Scientist: The target is a cupin domain protein from Coprococcus: MLDLAHIGERIRECRKKKMMTIRVLGEYTGLSAGYLSMLEQNKTSPNVDSLARICEALDIDIQYALEGEMPGKTVIHREEMSKHLYPEENMTVEVADFGQGESIFEYITIEPGESAKKEEYRHVFSEMCMVIKGTLNVEVEGKICSLHPGDSVYIKSRERHSISNPGKEPCVSIWVYHRDVPRRFERNENKIVK

The starting nanobody, numbered sequentially, is: QVQLQESGGGLVQPGGSLRLSCAASGDMSKFNAVGWYRQAPGHQRELVAVKTRGGSTDYTESVKGRFTISRDNARKMVYLQMNSLKPEDTAVYYCNAELEKIIGSRLSLVDYWGQGTQVTVSS

Predicted structure:
Amino acid sequence: MLDLAHIGERIRECRKKKMMTIRVLGEYTGLSAGYLSMLEQNKTSPNVDSLARICEALDIDIQYALEGEMPGKTVIHREEMSKHLYPEENMTVEVADFGQGESIFEYITIEPGESAKKEEYRHVFSEMCMVIKGTLNVEVEGKICSLHPGDSVYIKSRERHSISNPGKEPCVSIWVYHRDVPRRFERNENKIVK
Amino acid sequence: QVQLQESGGGLVQPGGSLRLSCAASGDMSKFNAVGWYRQAPGHQRELVAVKTRGGSTDYTESVKGRFTISRDNARKMVYLQMNSLKPEDTAVYYCNAELEKIIGSRLSLVDYWGQGTQVTVSS
Repeated sequence: MLDLAHIGERIRECRKKKMMTIRVLGEYTGLSAGYLSMLEQNKTSPNVDSLARICEALDIDIQYALEGEMPGKTVIHREEMSKHLYPEENMTVEVADFGQGESIFEYITIEPGESAKKEEYRHVFSEMCMVIKGTLNVEVEGKICSLHPGDSVYIKSRERHSISNPGKEPCVSIWVYHRDVPRRFERNENKIVK
Repeated sequence: QVQLQESGGGLVQPGGSLRLSCAASGDMSKFNAVGWYRQAPGHQRELVAVKTRGGSTDYTESVKGRFTISRDNARKMVYLQMNSLKPEDTAVYYCNAELEKIIGSRLSLVDYWGQGTQVTVSS
């Protein structure tokens, strides 16, 4: 959701976090200090080119500048997690989402037995997993690993992977990743995603 | 669930041509991308060609200018036209369809594969 009324404030906050003066931001962007001062005070609106230069200089996504962060939570109790059922994959996903720009925790439970559907996934983000209960089979780019409680796996951006429960009890794992909007806009025009 | 079935493979002499076909189940307009991969004995499966929903194409370097991927959503077909075939093109060729799926908060890319069709280029 666009939040154009607060673009100036978000730019100012990001600049200050980097200990950058308006003058230095002007040098990096090629924009005048007067213009930047008015923009940060919401006394003028940036065009697309100006906003893109500012976002590049501050190393933030233009989407964040336009939309901002949703109001976040510090605590999410288990019963507040959104629950998503995937019967064909024998899987339940419970999501703890603290807001845009933050890490997301997911509890994934895979019931024992063969799923009706086996799927291979890829994501633009990297993710980490730790097994809490049971056994989790993880295949990453053709290499199969069995994980037991306390074991962890790291899956790099765009690596093909699948997960399954080879055991006879429910498998519970936690997964951590950043929201799928990167800090800097990424383009894949010159690459084929494997 | 998406099912893919390849056809059109066979034996051809160097310099020859083949056209591979892939019949898809389901609504192809929802495929984010379609593609062809190949696997020679003793090698990993490699990308040959991809065509996105928006019409962008890309090819592995060794086949550029010789191979052309196309898709016909109405007939639910994906094609690979292979010209100027070389012995090193010998492999099992697999049709691929890529869909986007949301699981929890994740935007996932999901691949579906055909069973493969053998292409053999020999003098």

Colleague: All structures and outcomes here are computed rather than measured, with each replacement's effect inferred from a predicted interface.

Scientist: In the binder's CDR3, Tyr112 hydrogen-bonds to target Glu119. Could Tyr112Asp give a tighter hold?

Colleague: No, the predicted hold stays similar. Aspartate makes no lasting contact, suggesting that bond matters little. We keep tyrosine.

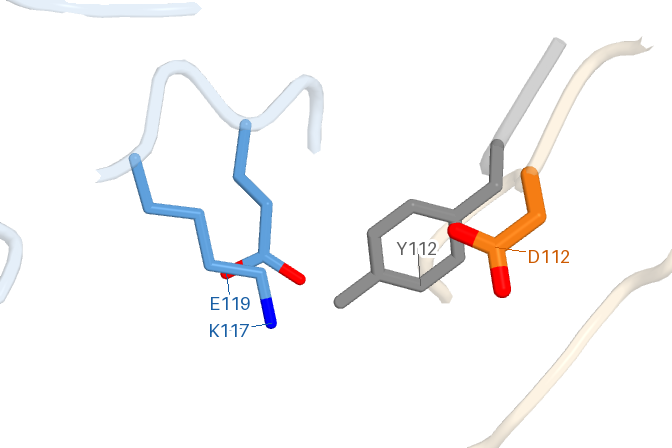
Tyr112Asp near target Lys117 and Glu119, with the old side chain gray, the new orange and target residues blue. These views use one predicted model apiece and draw its polar contacts as dashes; the text goes by what most predictions agree on, which may be fewer bonds.

Scientist: Take Glu98Asp, Arg106Pro and Leu107Arg, all in CDR3. Glu98 pairs with target Arg122, and Leu107 grazes the target. Arg106 salt-bridges target Glu106 and Glu127 amid aromatic rings. Does this mutant attach better?

Colleague: No, it is predicted to attach less well, with no reliable pose. Proline cannot form those salt bridges, though any of the three could be responsible.

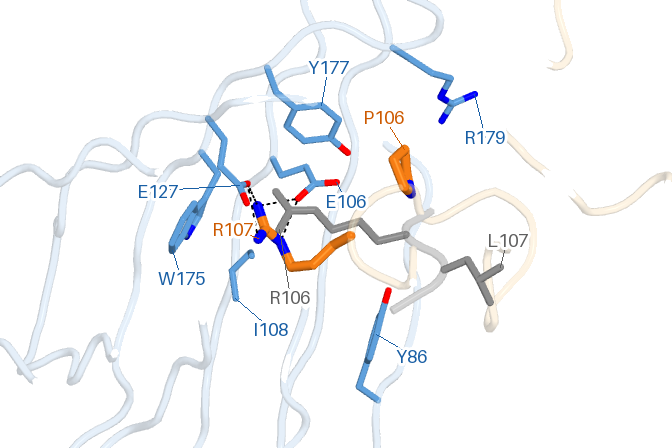
Arg106Pro and Leu107Arg with target Glu106, Glu127, Trp175 and Tyr177.

Scientist: Do Arg106Trp, Leu107Ser and Tyr112His, at positions we have met, weaken or strengthen binding?

Colleague: They greatly weaken predicted binding, leaving the pose uncertain. Tryptophan offers the glutamates no positive charge, but its effect isn't isolated.

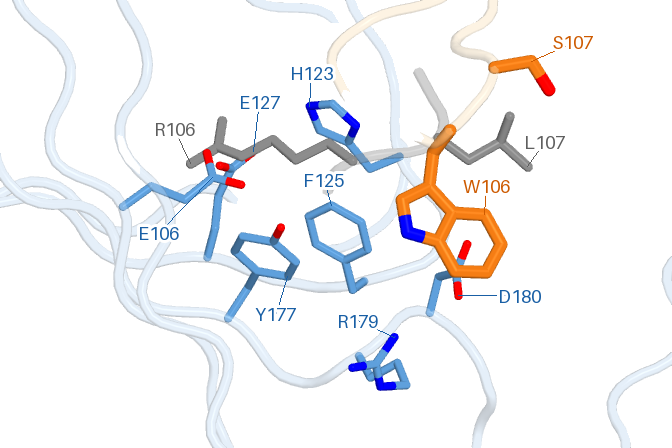
Arg106Trp and Leu107Ser with target Glu106, Phe125 and Glu127.

Scientist: CDR3's Asp111 salt-bridges target Arg122 and Arg160 but lies near Glu120. Could Asp111Gln tighten the hold?

Colleague: Yes, the predicted hold is far tighter, making this the baseline. Glutamine packs along target residues 120 to 122, bonds backbone to backbone with Glu120 and hydrogen-bonds to Arg160. Binder Glu98 also pairs with Arg160 now, and Trp113 bonds to Glu120. A neutral amide probably relieves repulsion while keeping polar contacts.

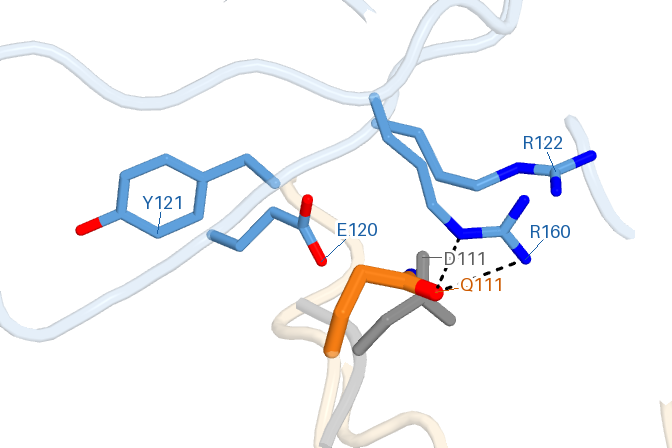
Asp111Gln with target Glu120, Tyr121, Arg122 and Arg160.

Scientist: Ser108 in CDR3 rests against target Tyr121 and hydrogen-bonds to His123. Does Ser108Lys attach better?

Colleague: No, far less well in the prediction, with no dependable pose. Lysine may be too long for a spot that suits serine.

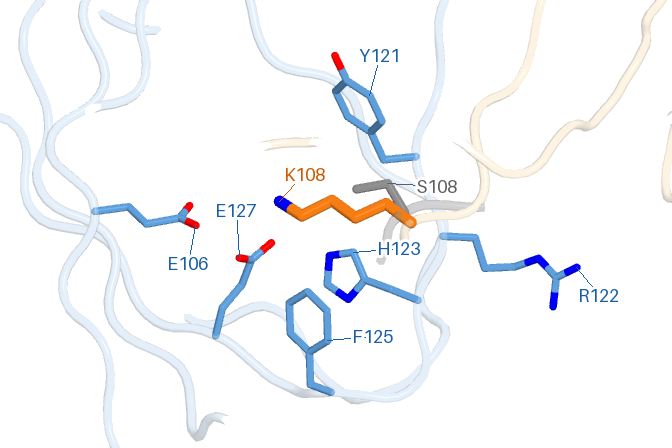
Ser108Lys with target Tyr121, Arg122 and His123.

Scientist: The backbone of CDR3's Gly104 bonds to Tyr86 on a target strand. Does Gly104Tyr weaken or strengthen binding?

Colleague: It sharply weakens predicted binding, and no clear pose emerges. A ring may not fit, or the loop may need glycine's flexibility.

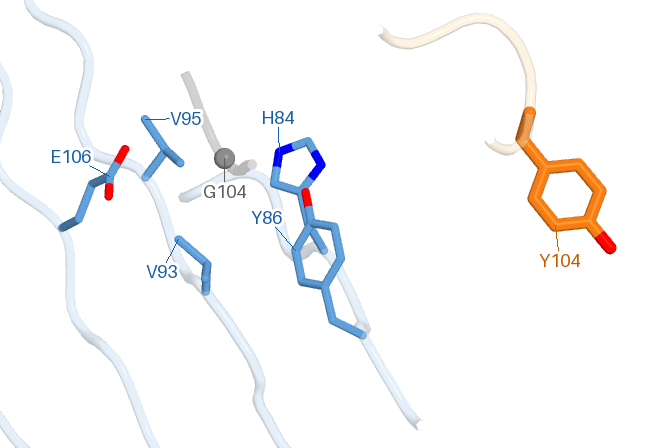
Gly104Tyr with target His84, Tyr86 and Val93.

Scientist: Binder Arg106 still pairs with both target glutamates and lies against His123, Phe125 and Tyr177. Could Arg106Lys tighten the hold?

Colleague: Yes, the modelled hold is tighter, and lysine joins the baseline. It keeps both salt bridges and packs against target Glu106, Phe125 and Tyr177. Its smaller charged tip may fit better, even though binder Ser108 loses its bond to His123.

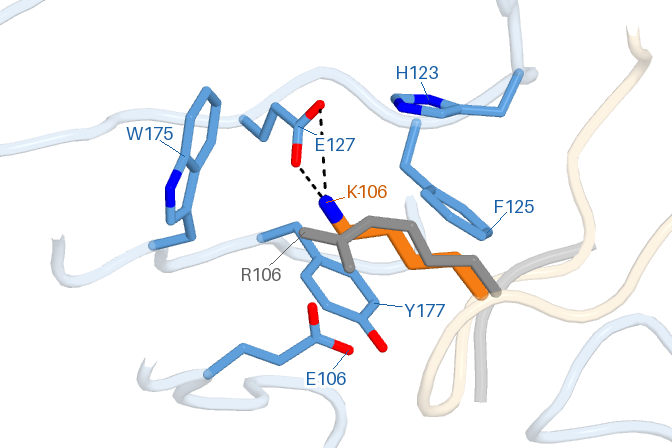
Arg106Lys with target Glu106, Phe125, Glu127 and Tyr177.

Scientist: Consider Ala33Gly, Glu100Trp and Lys106Arg. Ala33 in CDR1 has no lasting contact, Glu100 in CDR3 brushes target Arg187, and Lys106 holds the glutamates. Is attachment better?

Colleague: No, it is predicted to be much poorer. The binder shifts, with tryptophan against target Val24, Tyr28 and Phe185, and framework Tyr37 loses target Arg160. Arginine keeps the salt bridges, so the other replacements may drive the shift.

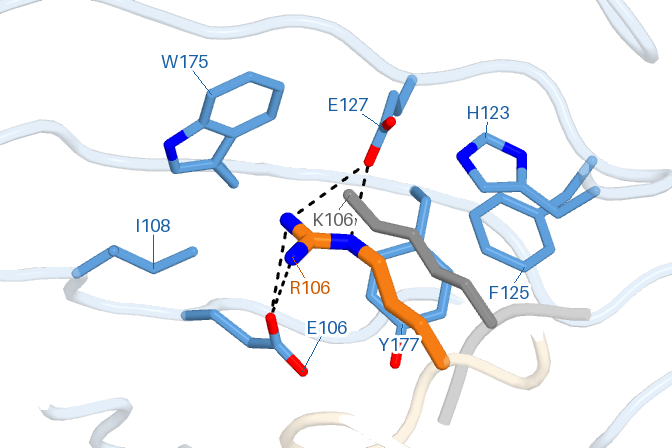
Lys106Arg with target Glu106, Phe125, Glu127 and Tyr177.

Scientist: Asn32 in CDR1 only skims target Arg187. Does Asn32Leu weaken or strengthen binding?

Colleague: Predicted binding weakens greatly, without a trustworthy pose. So slight a contact doesn't explain that.

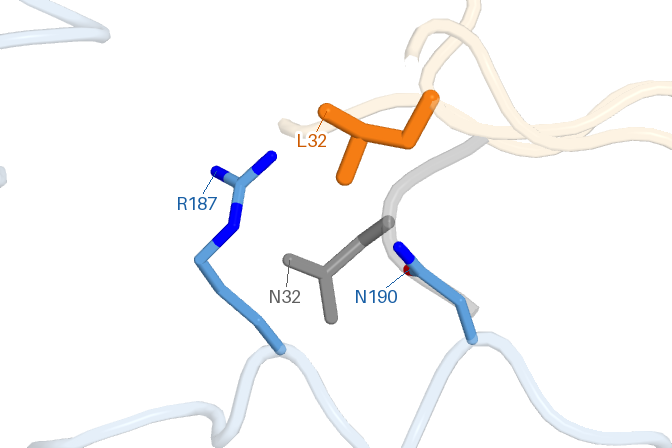
Asn32Leu near target Arg187 and Asn190.

Scientist: In CDR3, Lys101 pairs with target Glu89 and Glu119, Lys106 with Glu106 and Glu127, and Tyr112 now hardly reaches Glu119. Could Lys101Ala, Lys106Thr and Tyr112Thr tighten the hold?

Colleague: No, the computed hold is far looser and the pose unresolved. Removing both positive charges from an acidic surface is the likely cause, though their shares are unknown.

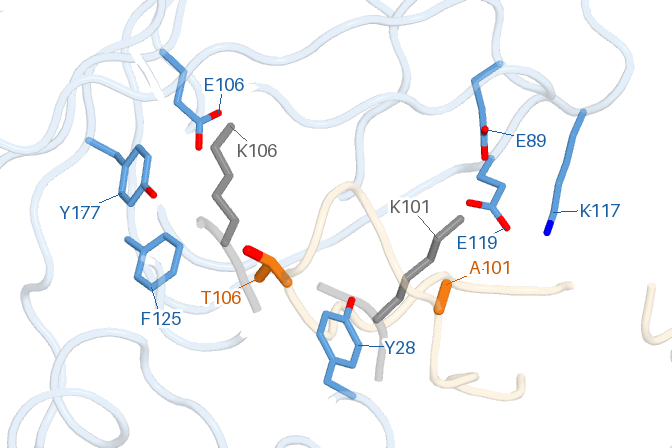
Lys101Ala and Lys106Thr with target Glu89, Glu106 and Glu119.

Scientist: What about Asp58Tyr, Gly104Ala and Tyr112Phe? Asp58 in CDR2 salt-bridges target Lys194, Gly104 bonds to Tyr86, and Tyr112 contributes little contact. Does it attach better?

Colleague: No, predicted attachment is much worse, with no convincing pose. Losing the salt bridge or the glycine could each hurt, and this mutant cannot separate them.

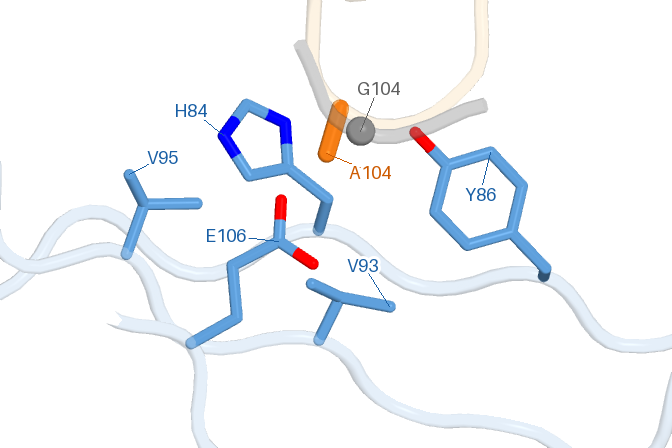
Gly104Ala with target His84, Tyr86 and Val93.

Scientist: CDR3's Val110 packs against target Glu119 and Tyr121. Does Val110Glu weaken or strengthen binding?

Colleague: It weakens modelled binding severely, and the pose is unreliable. Glutamate probably trades nonpolar packing for repulsion from target Glu119 and Glu120.

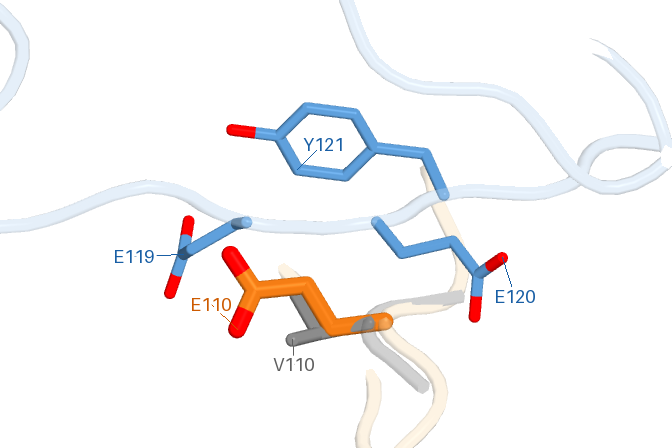
Val110Glu with target Glu119, Glu120 and Tyr121.

Scientist: Binder Glu100 just brushes target Arg187. Could Glu100Trp alone tighten the hold?

Colleague: No, the predicted hold is much looser. The binder moves, placing tryptophan against target Ala52 and Glu56, while binder Asp58 loses its salt bridge. The large ring seems to disfavor the baseline pose.

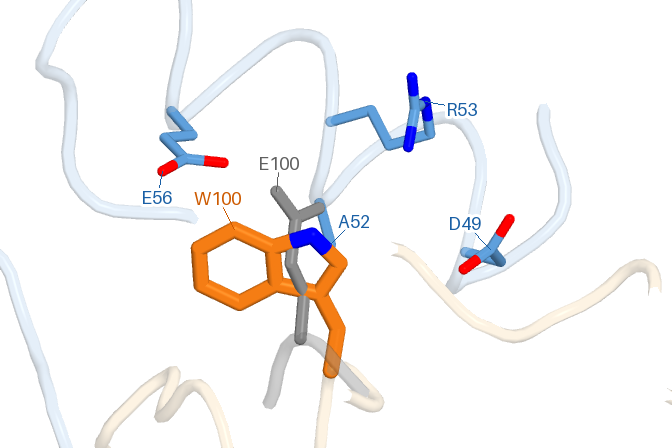
Glu100Trp with target Ala52, Arg53 and Glu56.

Scientist: The binder's Arg53, in CDR2, sits near the similarly charged target Arg187. Does Arg53Asp attach better?

Colleague: No, it is expected to attach less well. Aspartate finds no steady partner, and binder Asp58 loses target Lys194. Reversing a charge doesn't guarantee a salt bridge.

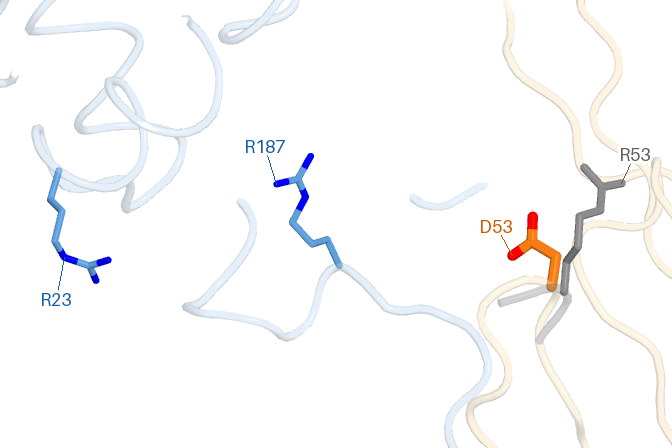
Arg53Asp with target Arg23 and Arg187.

Scientist: In CDR3, Ile102 grazes target Tyr86, Ser105 hydrogen-bonds to target Glu106, Tyr177 and Arg179, and Tyr112 grazes Glu119. Do Ile102Pro, Ser105Arg and Tyr112Arg weaken or strengthen binding?

Colleague: They weaken it greatly in the prediction. Pro102's backbone bonds to Tyr86, Arg105 pairs with target Asp97, and Arg112 with Glu119. But the pose shifts and binder Tyr37 loses Arg160, so the new bonds apparently don't compensate.

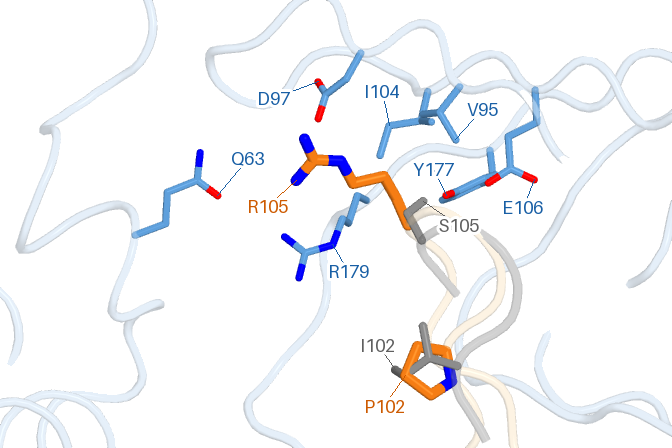
Ser105Arg and Ile102Pro with target Val95, Asp97 and Glu106.

Scientist: Given Ile102's slight contact with target Tyr86, could Ile102Tyr tighten the hold?

Colleague: No, the computed hold is looser. Its backbone bonds to Tyr86, but binder Asp58 loses target Lys194, which may outweigh the gain.

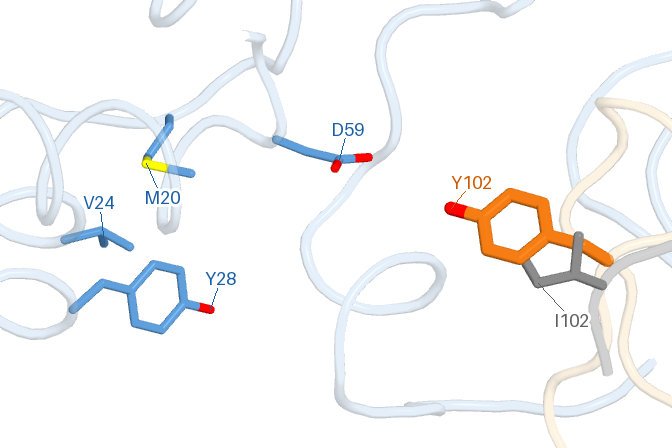
Ile102Tyr with target Met20, Val24 and Tyr28.

Scientist: Back at binder Glu100, beside target Arg187, does Glu100Tyr attach better?

Colleague: No, far less well, the prediction says. The pose shifts, with tyrosine against target Ala52, Arg53 and Glu56. As with tryptophan, added bulk or lost charge could be responsible.

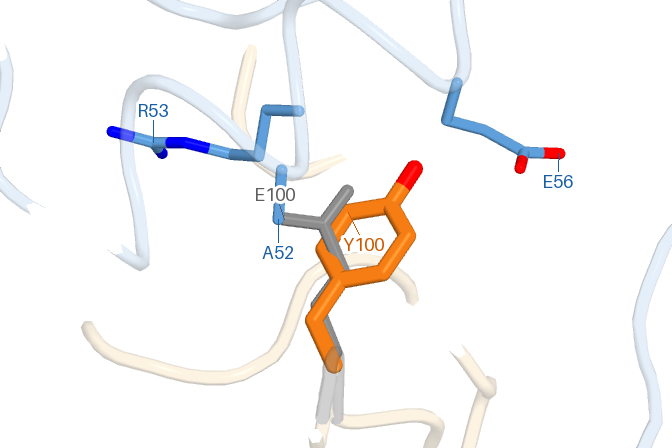
Glu100Tyr with target Ala52, Arg53 and Glu56.

Scientist: Take Ser105Ala, Leu107Arg and Val110Leu. Ser105 has its hydrogen bonds, Leu107 skims target His123 and Phe125, and Val110 lies against Glu119 and Tyr121. Do they weaken or strengthen binding?

Colleague: They strengthen predicted binding, and all three enter the baseline. Alanine packs against target Val95 and Ile104 and keeps a backbone bond to Glu106. Arg107 remains peripheral, and Leu110 keeps valine's partners. Better nonpolar packing is plausible, but no single replacement can take the credit.

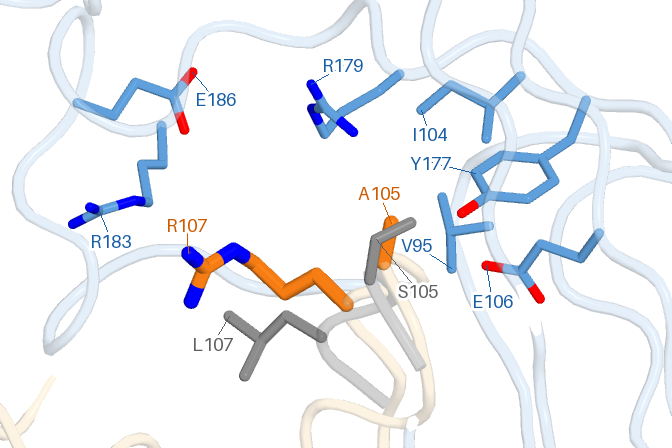
Ser105Ala and Leu107Arg with target Val95, Ile104, Glu106 and Arg183.

Scientist: Which design is best overall?

Colleague: That mutant, carrying Ser105Ala, Arg106Lys, Leu107Arg, Val110Leu and Asp111Gln. It has a confidently modelled interface and is predicted to bind far better than the start: QVQLQESGGGLVQPGGSLRLSCAASGDMSKFNAVGWYRQAPGHQRELVAVKTRGGSTDYTESVKGRFTISRDNARKMVYLQMNSLKPEDTAVYYCNAELEKIIGAKRSLLQYWGQGTQVTVSS

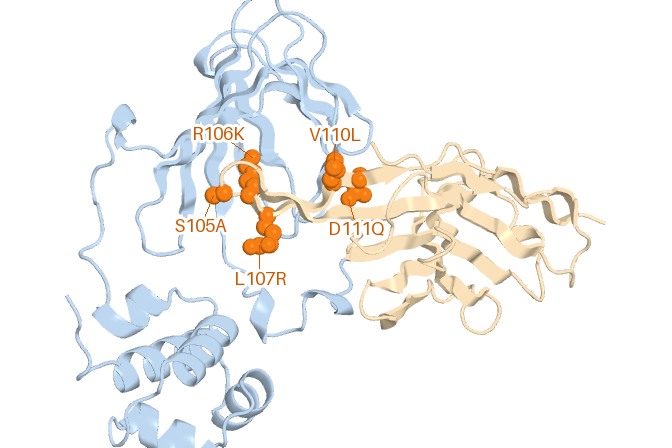
The final complex, target pale blue and binder pale orange, with changed side chains as orange spheres.

Scientist: What does this target want from a binder?

Colleague: The predictions favor an interface carried mainly by CDR3. Binder Lys106 reaches target Glu106 and Glu127 among aromatic rings, while Lys101 pairs with Glu89 and Glu119. Neutral Gln111 suits the mixed charges around target Glu120 and Arg160, and binder Glu98 pairs with Arg122 and Arg160. They also favor glycine at binder 104, small side chains at 105 and 108, and nonpolar ones at 103 and 110 against target Tyr121.

Outside CDR3, binder Tyr37 holds target Arg160, and CDR2 grips the target's tail, with Asp58 pairing with Lys194. The predictions argue against aromatic rings at binder 100, 102 or 104, acids at 53 or 110, leucine at 32, lysine at 108, and mutants that drop the positive charge at 106.